The binder covers a patch of strands and loops on a BON domain-containing protein from an unclassified Nakamurella, where exposed aromatic rings lie beside arginines. Every structure and outcome here is computed, so changes in binding are predictions rather than measurements.

The target sequence: MREIVKRADDRLADTVLAALKAEPSLAGDQTFVTVDGGAATLYGRVHSEAEADLAERVALATPGIVAVAQAMFVSRRVRGTDSDIARTAAQGLLRATDVPEGISATVRHHVLTLTGVVDSQFQRAAACRAVRDIEEAQIIVNAITVRSERALSVRQAV

The starting design, a 73-residue minibinder: DNSEEMIFKVLRETFKEVEELYEEHSEDEDLSKKFEELKEEYEEAVESGSKKLAKKLFEKMVKLYKEILEELQ

The binder lays helices 1 and 3 across the target's F32, Y43, F73, R45, R76 and R77. Each trial makes one substitution in the incumbent, the best design so far.

Would you expect E17→D to destabilise the complex? Yes, it is likely destabilised. From helix 1, the binder's E17 forms a salt bridge with the target's R45, packs against F73 and hydrogen-bonds to S75 and the backbone of R76 and R77. Aspartate keeps R45 and F73 but seems too short to reach the rest. The binder's E20 also loses its salt bridge to R77.

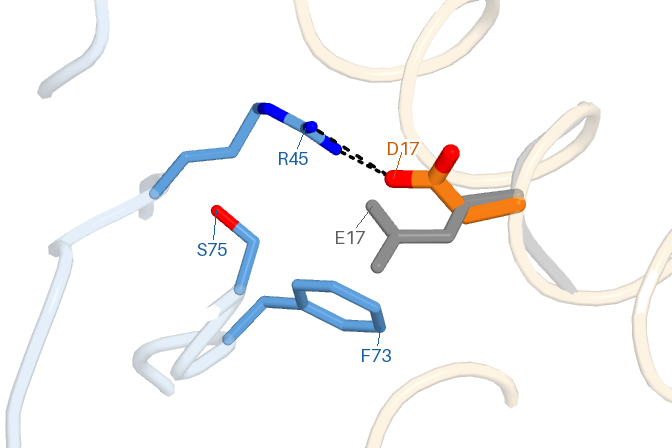
E17→D, with the old side chain gray, the new one orange and target residues R45, F73 and S75 blue. In every panel, a dashed line is a polar contact in that particular model; only those that persist from model to model count as bonds in the text.

Any binding penalty from E17→L? Yes, a penalty is predicted. Leucine rests against the target's R45 but can form neither salt bridges nor side-chain hydrogen bonds. The binder shifts, picking up contacts with the target's A71 and I139 that apparently fail to compensate.

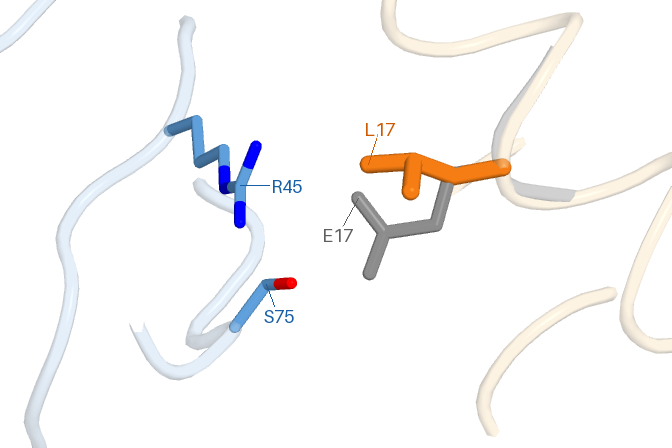
E17→L with target residues R45 and S75.

Does E17→Q reduce binding to the target? Yes, predicted binding falls sharply, and no reliable pose emerges. Glutamine has glutamate's length without its charge. Together with aspartate and leucine, it suggests that this position needs both charge and reach.

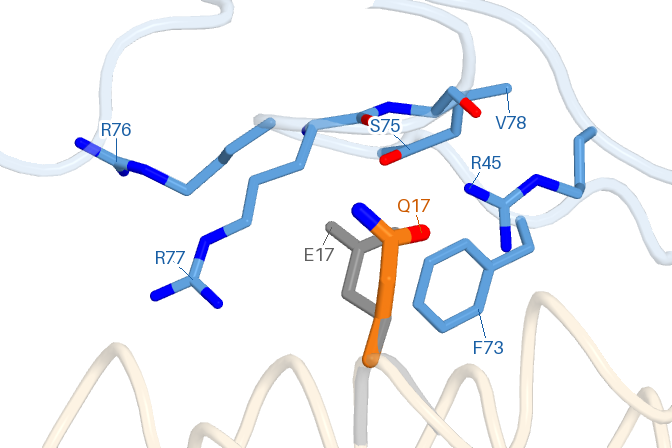
E17→Q with target residues R45, F73 and S75 through V78.

Would you expect E59→K, in helix 3, to destabilise the complex? No, stability likely stays the same. Glutamate only grazes the target's A71, whereas lysine lies against it, to no evident benefit.

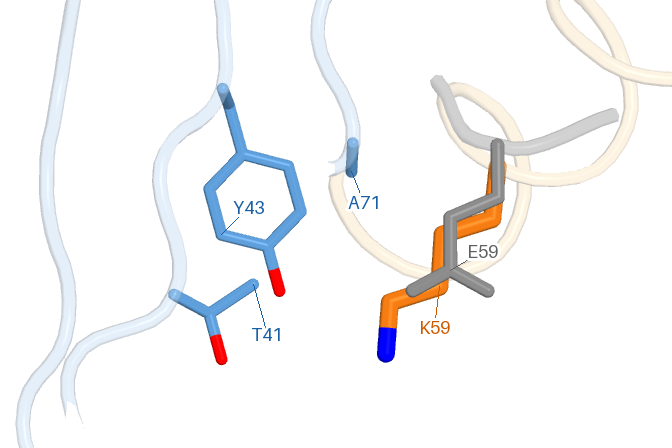
E59→K with target residues T41, Y43 and A71.

Any binding penalty from E24→D? None is predicted, and no bonus either. The helix 1 glutamate has no lasting partner on the target. Aspartate hydrogen-bonds to the target's H109, but a bond at an exposed edge may gain little over one to water.

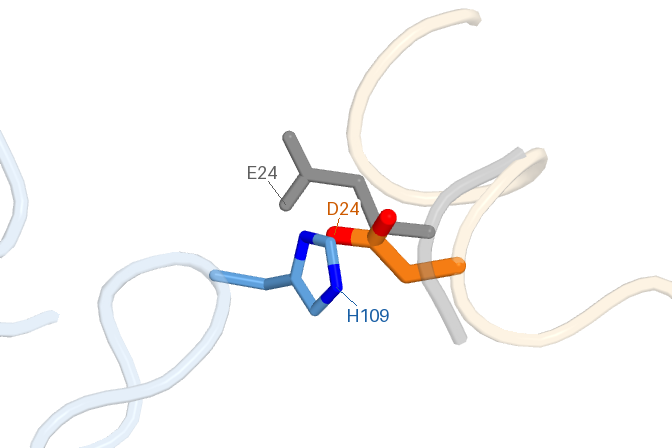
E24→D with target residue H109.

Does E24→L reduce binding? No, modelled binding holds. Leucine settles on the target's hydrophobic V111 and I139, and the binder's L21 and L72 gain contacts nearby. Meanwhile E17 loses part of its hold on target residues S75 to R77, so gains and losses may cancel.

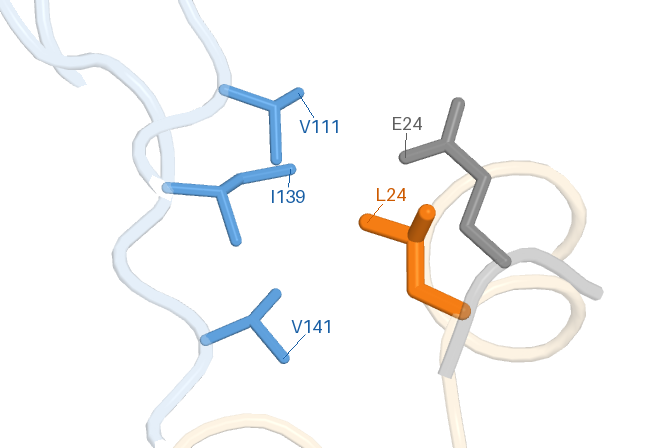
E24→L with target residues V111, I139 and V141.

Would you expect E19→K to destabilise the complex? No, stability is likely unchanged. Neither side chain engages the target from this spot on helix 1, which probably explains why reversing the charge matters so little.

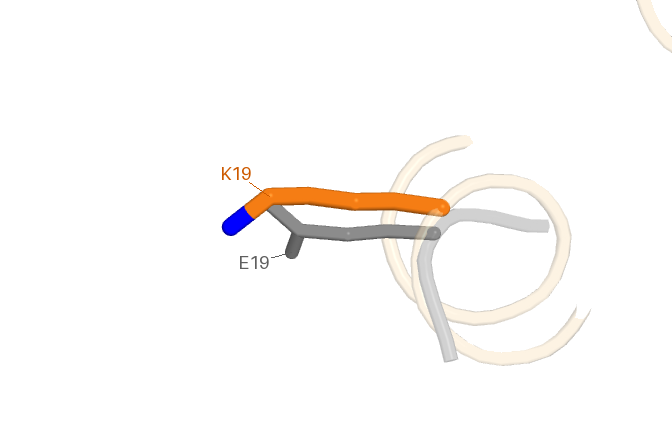
E19→K, with no target residue near enough to draw.

Any binding penalty from L69→Y? The prediction shows neither penalty nor bonus. Leucine in helix 3 leans on the target's R76, and tyrosine does likewise, its ring and hydroxyl finding no additional partner.

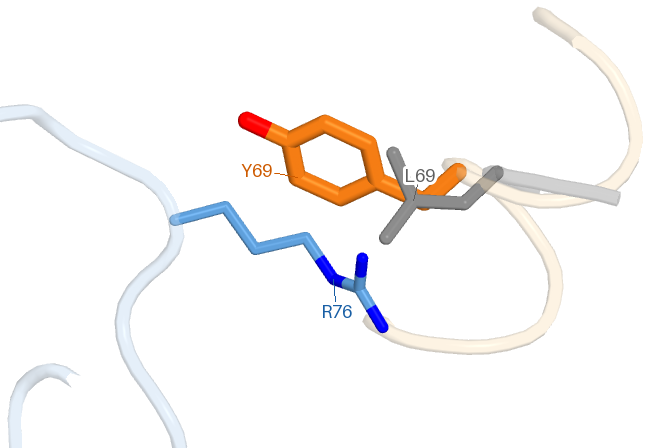
L69→Y with target residue R76.

Does T14→N reduce binding? No, it is predicted to increase it. The helix 1 threonine hydrogen-bonds to the target's R45 and touches F73. Asparagine does the same, but also packs against R45 and hydrogen-bonds to the backbone of G44, while the binder's E13 gains a salt bridge to R45. Its longer reach plausibly suits a backbone left accessible by glycine. This variant becomes the incumbent.

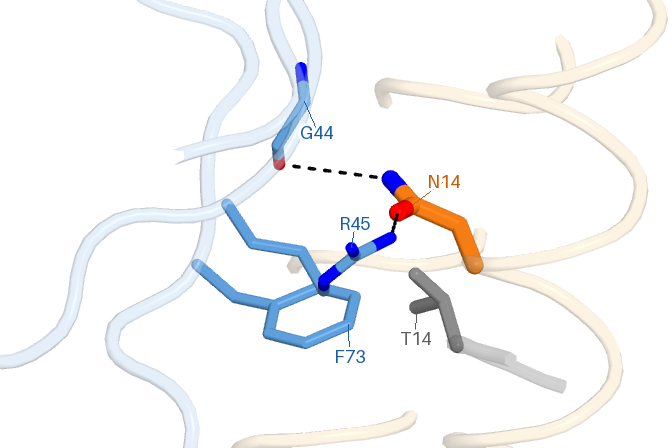
T14→N with target residues G44, R45 and F73.

Would you expect E20→D to destabilise the complex? Yes, it is likely less stable. The helix 1 glutamate pairs with the target's R77, whereas aspartate makes no lasting contact. The same charge on a shorter arm apparently cannot span the gap.

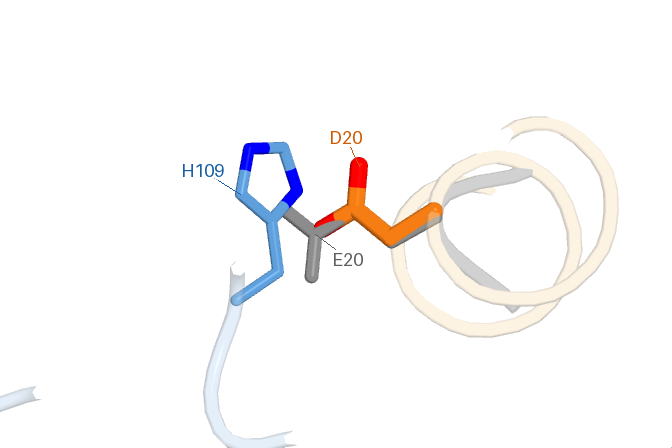
E20→D with target residue H109.

Any binding penalty from N14→W? Yes, a large one is predicted, with no credible placement of the binder. Tryptophan is probably too bulky for the space among the target's G44, R45 and F73, and cannot reproduce asparagine's hydrogen bonding.

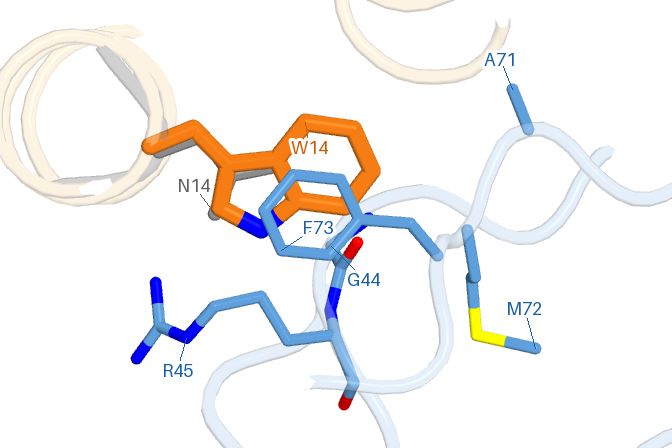
N14→W with target residues G44, R45 and A71 through F73.

Does V10→K reduce binding? Yes, computed binding drops steeply and the pose becomes uncertain. The helix 1 valine sits on the target's F32. Lysine would bring a long, charged side chain into this nonpolar contact, likely at the cost of shedding water.

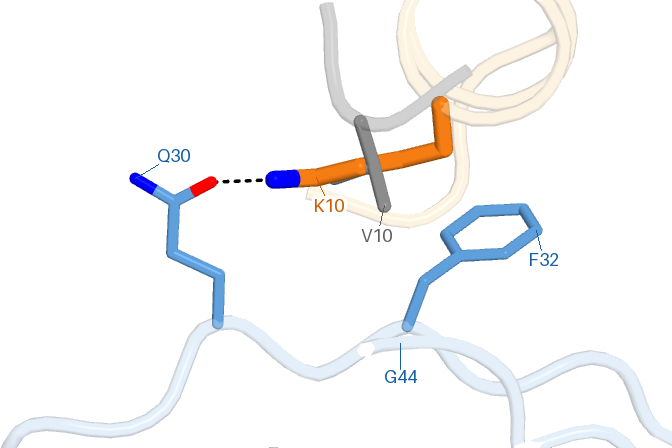
V10→K with target residues Q30, F32 and G44.

Would you expect E20→P to destabilise the complex? Yes, it likely does. The salt bridge to the target's R77 disappears, and proline may also bend helix 1. The binder shifts: its I7 gains contacts, but V10 leaves the target's F32, E13 leaves R45 and N14 loses its bond to G44.

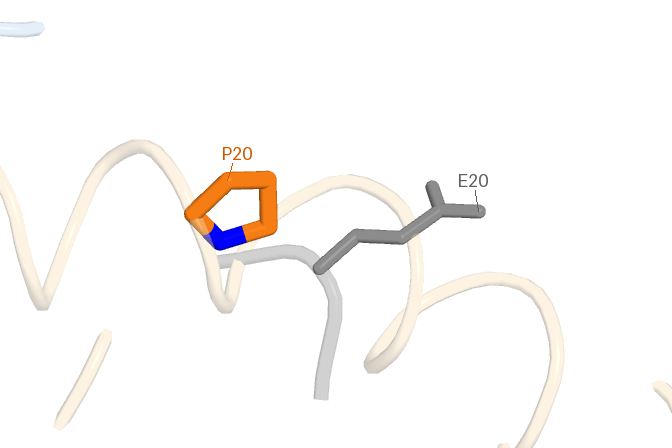
E20→P, with no target residue near enough to draw.

Any binding penalty from L21→F? Yes, the model predicts one. Neither side chain steadily touches the target from helix 1, and the only gain is the binder's L69 meeting the target's I139. The contacts do not explain this result.

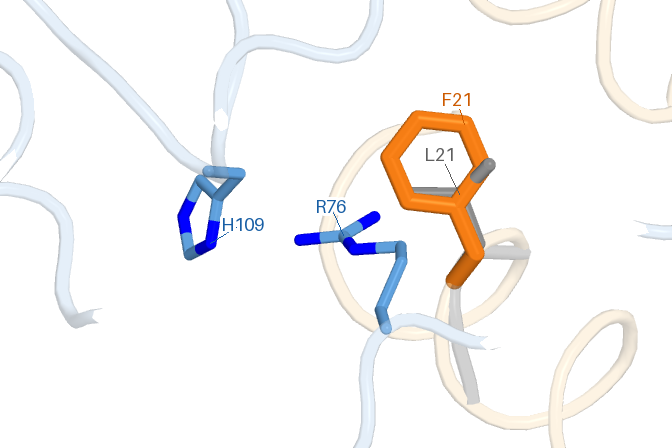
L21→F with target residues R76 and H109.

Does E24→R reduce binding? Yes, a reduction is predicted. Where glutamate has no steady partner, arginine merely brushes the target's V111 and I139. Since aspartate and leucine are tolerated here, a positive charge near the target's arginines may be the trouble, though the contacts show no direct repulsion.

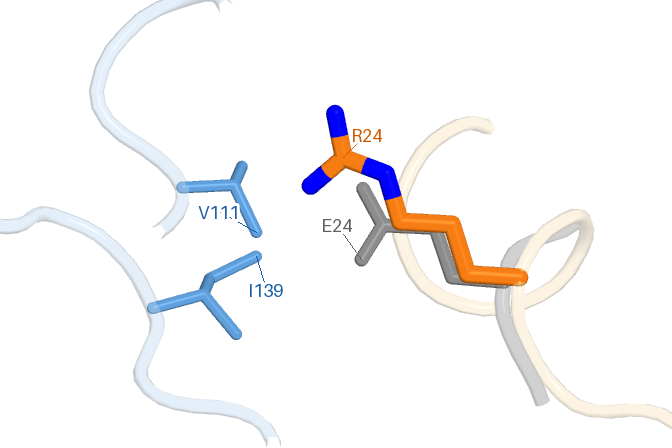
E24→R with target residues V111 and I139.

Would you expect K9→M to destabilise the complex? Yes, it is likely destabilised greatly, and no dependable pose is found. This helix 1 lysine has no lasting contact with the target, so the contacts leave the cause unexplained.

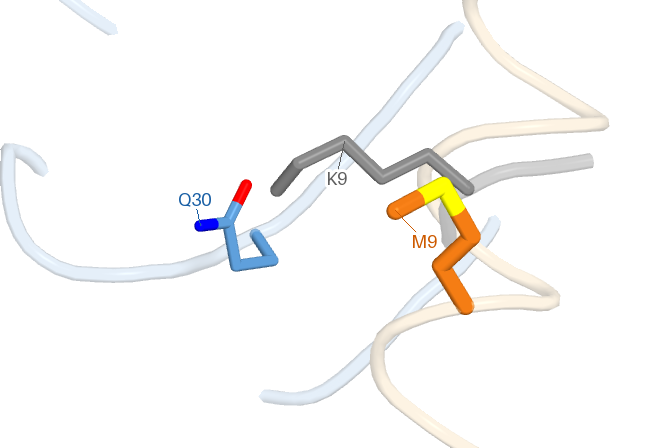
K9→M with target residue Q30.

Any binding penalty from F58→Q? None is predicted, nor any bonus. From helix 3, glutamine lies against the target's F32 and Y43 as phenylalanine does, so a ring seems optional. Elsewhere, the binder's K9 meets the target's D133, E13 loses R45 and nears the like-charged E135, and N14 loses its bond to G44. That these changes cost so little cautions against crediting any single contact.

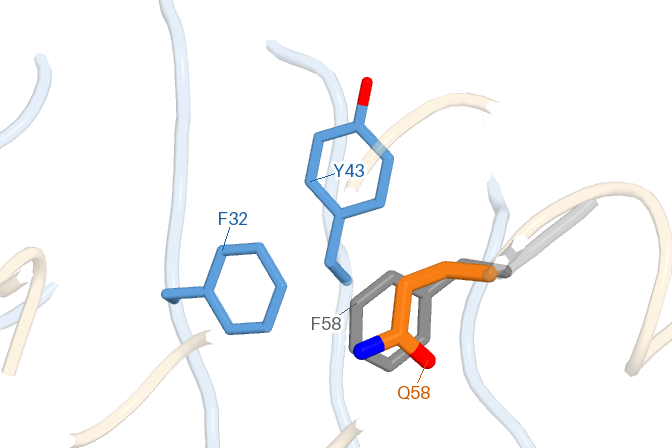
F58→Q with target residues F32 and Y43.

Does K55→L reduce binding? No, predicted binding increases. In the incumbent, this helix 3 lysine touches only the target's Y43, whereas leucine covers F32, T34 and Y43. A branched, uncharged side chain probably fits this largely aromatic surface better. The substitution joins N14 in the new incumbent.

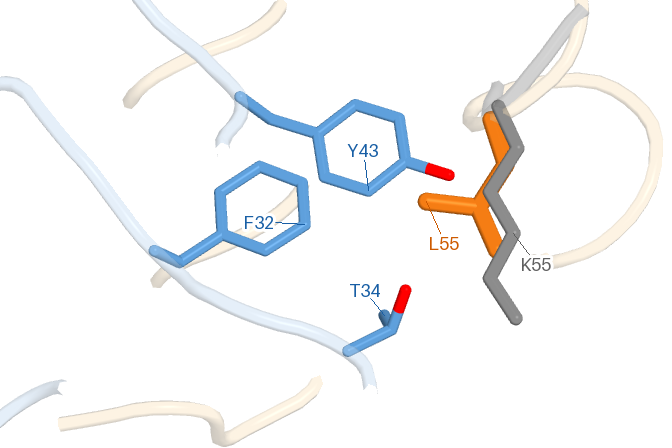
K55→L with target residues F32, T34 and Y43.

Would you expect L69→P to destabilise the complex? Yes, severe destabilisation is likely, and the binder has no convincing pose. Leucine and tyrosine both serve against the target's R76, so the probable cause is proline disrupting helix 3.

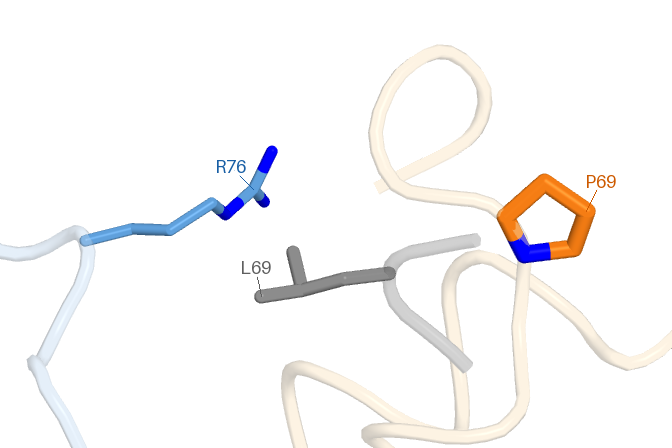
L69→P with target residue R76.

The best design overall carries T14→N + K55→L. It is predicted to bind far better than the starting design, and its interface is modelled with confidence.

Its sequence: DNSEEMIFKVLRENFKEVEELYEEHSEDEDLSKKFEELKEEYEEAVESGSKKLALKLFEKMVKLYKEILEELQ

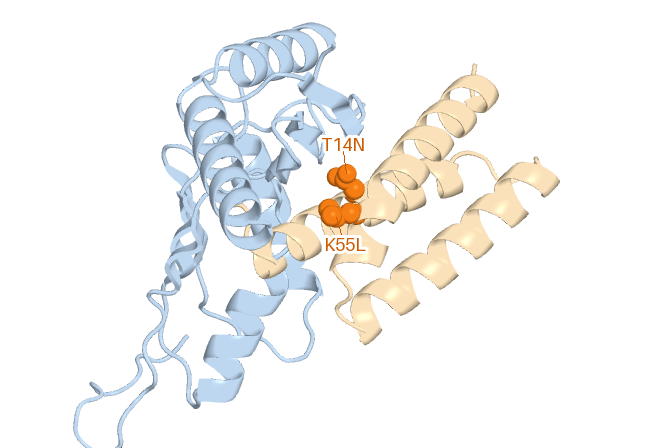
The final complex, with the target pale blue, the binder pale orange and the side chains that differ from the start as orange spheres.

Against this target, the predictions favor a binder that serves both an aromatic patch and a polar, arginine-rich one. On the first, they favor nonpolar side chains: valine at binder position 10 against the target's F32, and leucine at 55 across F32, T34 and Y43. Position 58 accepts phenylalanine or glutamine. The binder's I7, V62 and Y65 add packing on F32 or F73, though no trial tests them.

On the polar side, they favor glutamate at 17, for the target's R45 and the loop around S75, and at 20, for R77. Aspartate does worse at both. Position 14 is best served by asparagine, a compact amide that reaches R45 and the G44 backbone.

Positions 19 and 59 tolerate charge reversal, 24 accepts aspartate or leucine, and 69 accepts tyrosine, all without predicted gain. The predictions disfavor a neutral residue at 17, tryptophan's bulk at 14, lysine at 10, arginine at 24 and proline within either binding helix. They also favor keeping K9 and L21, for reasons the contacts do not reveal.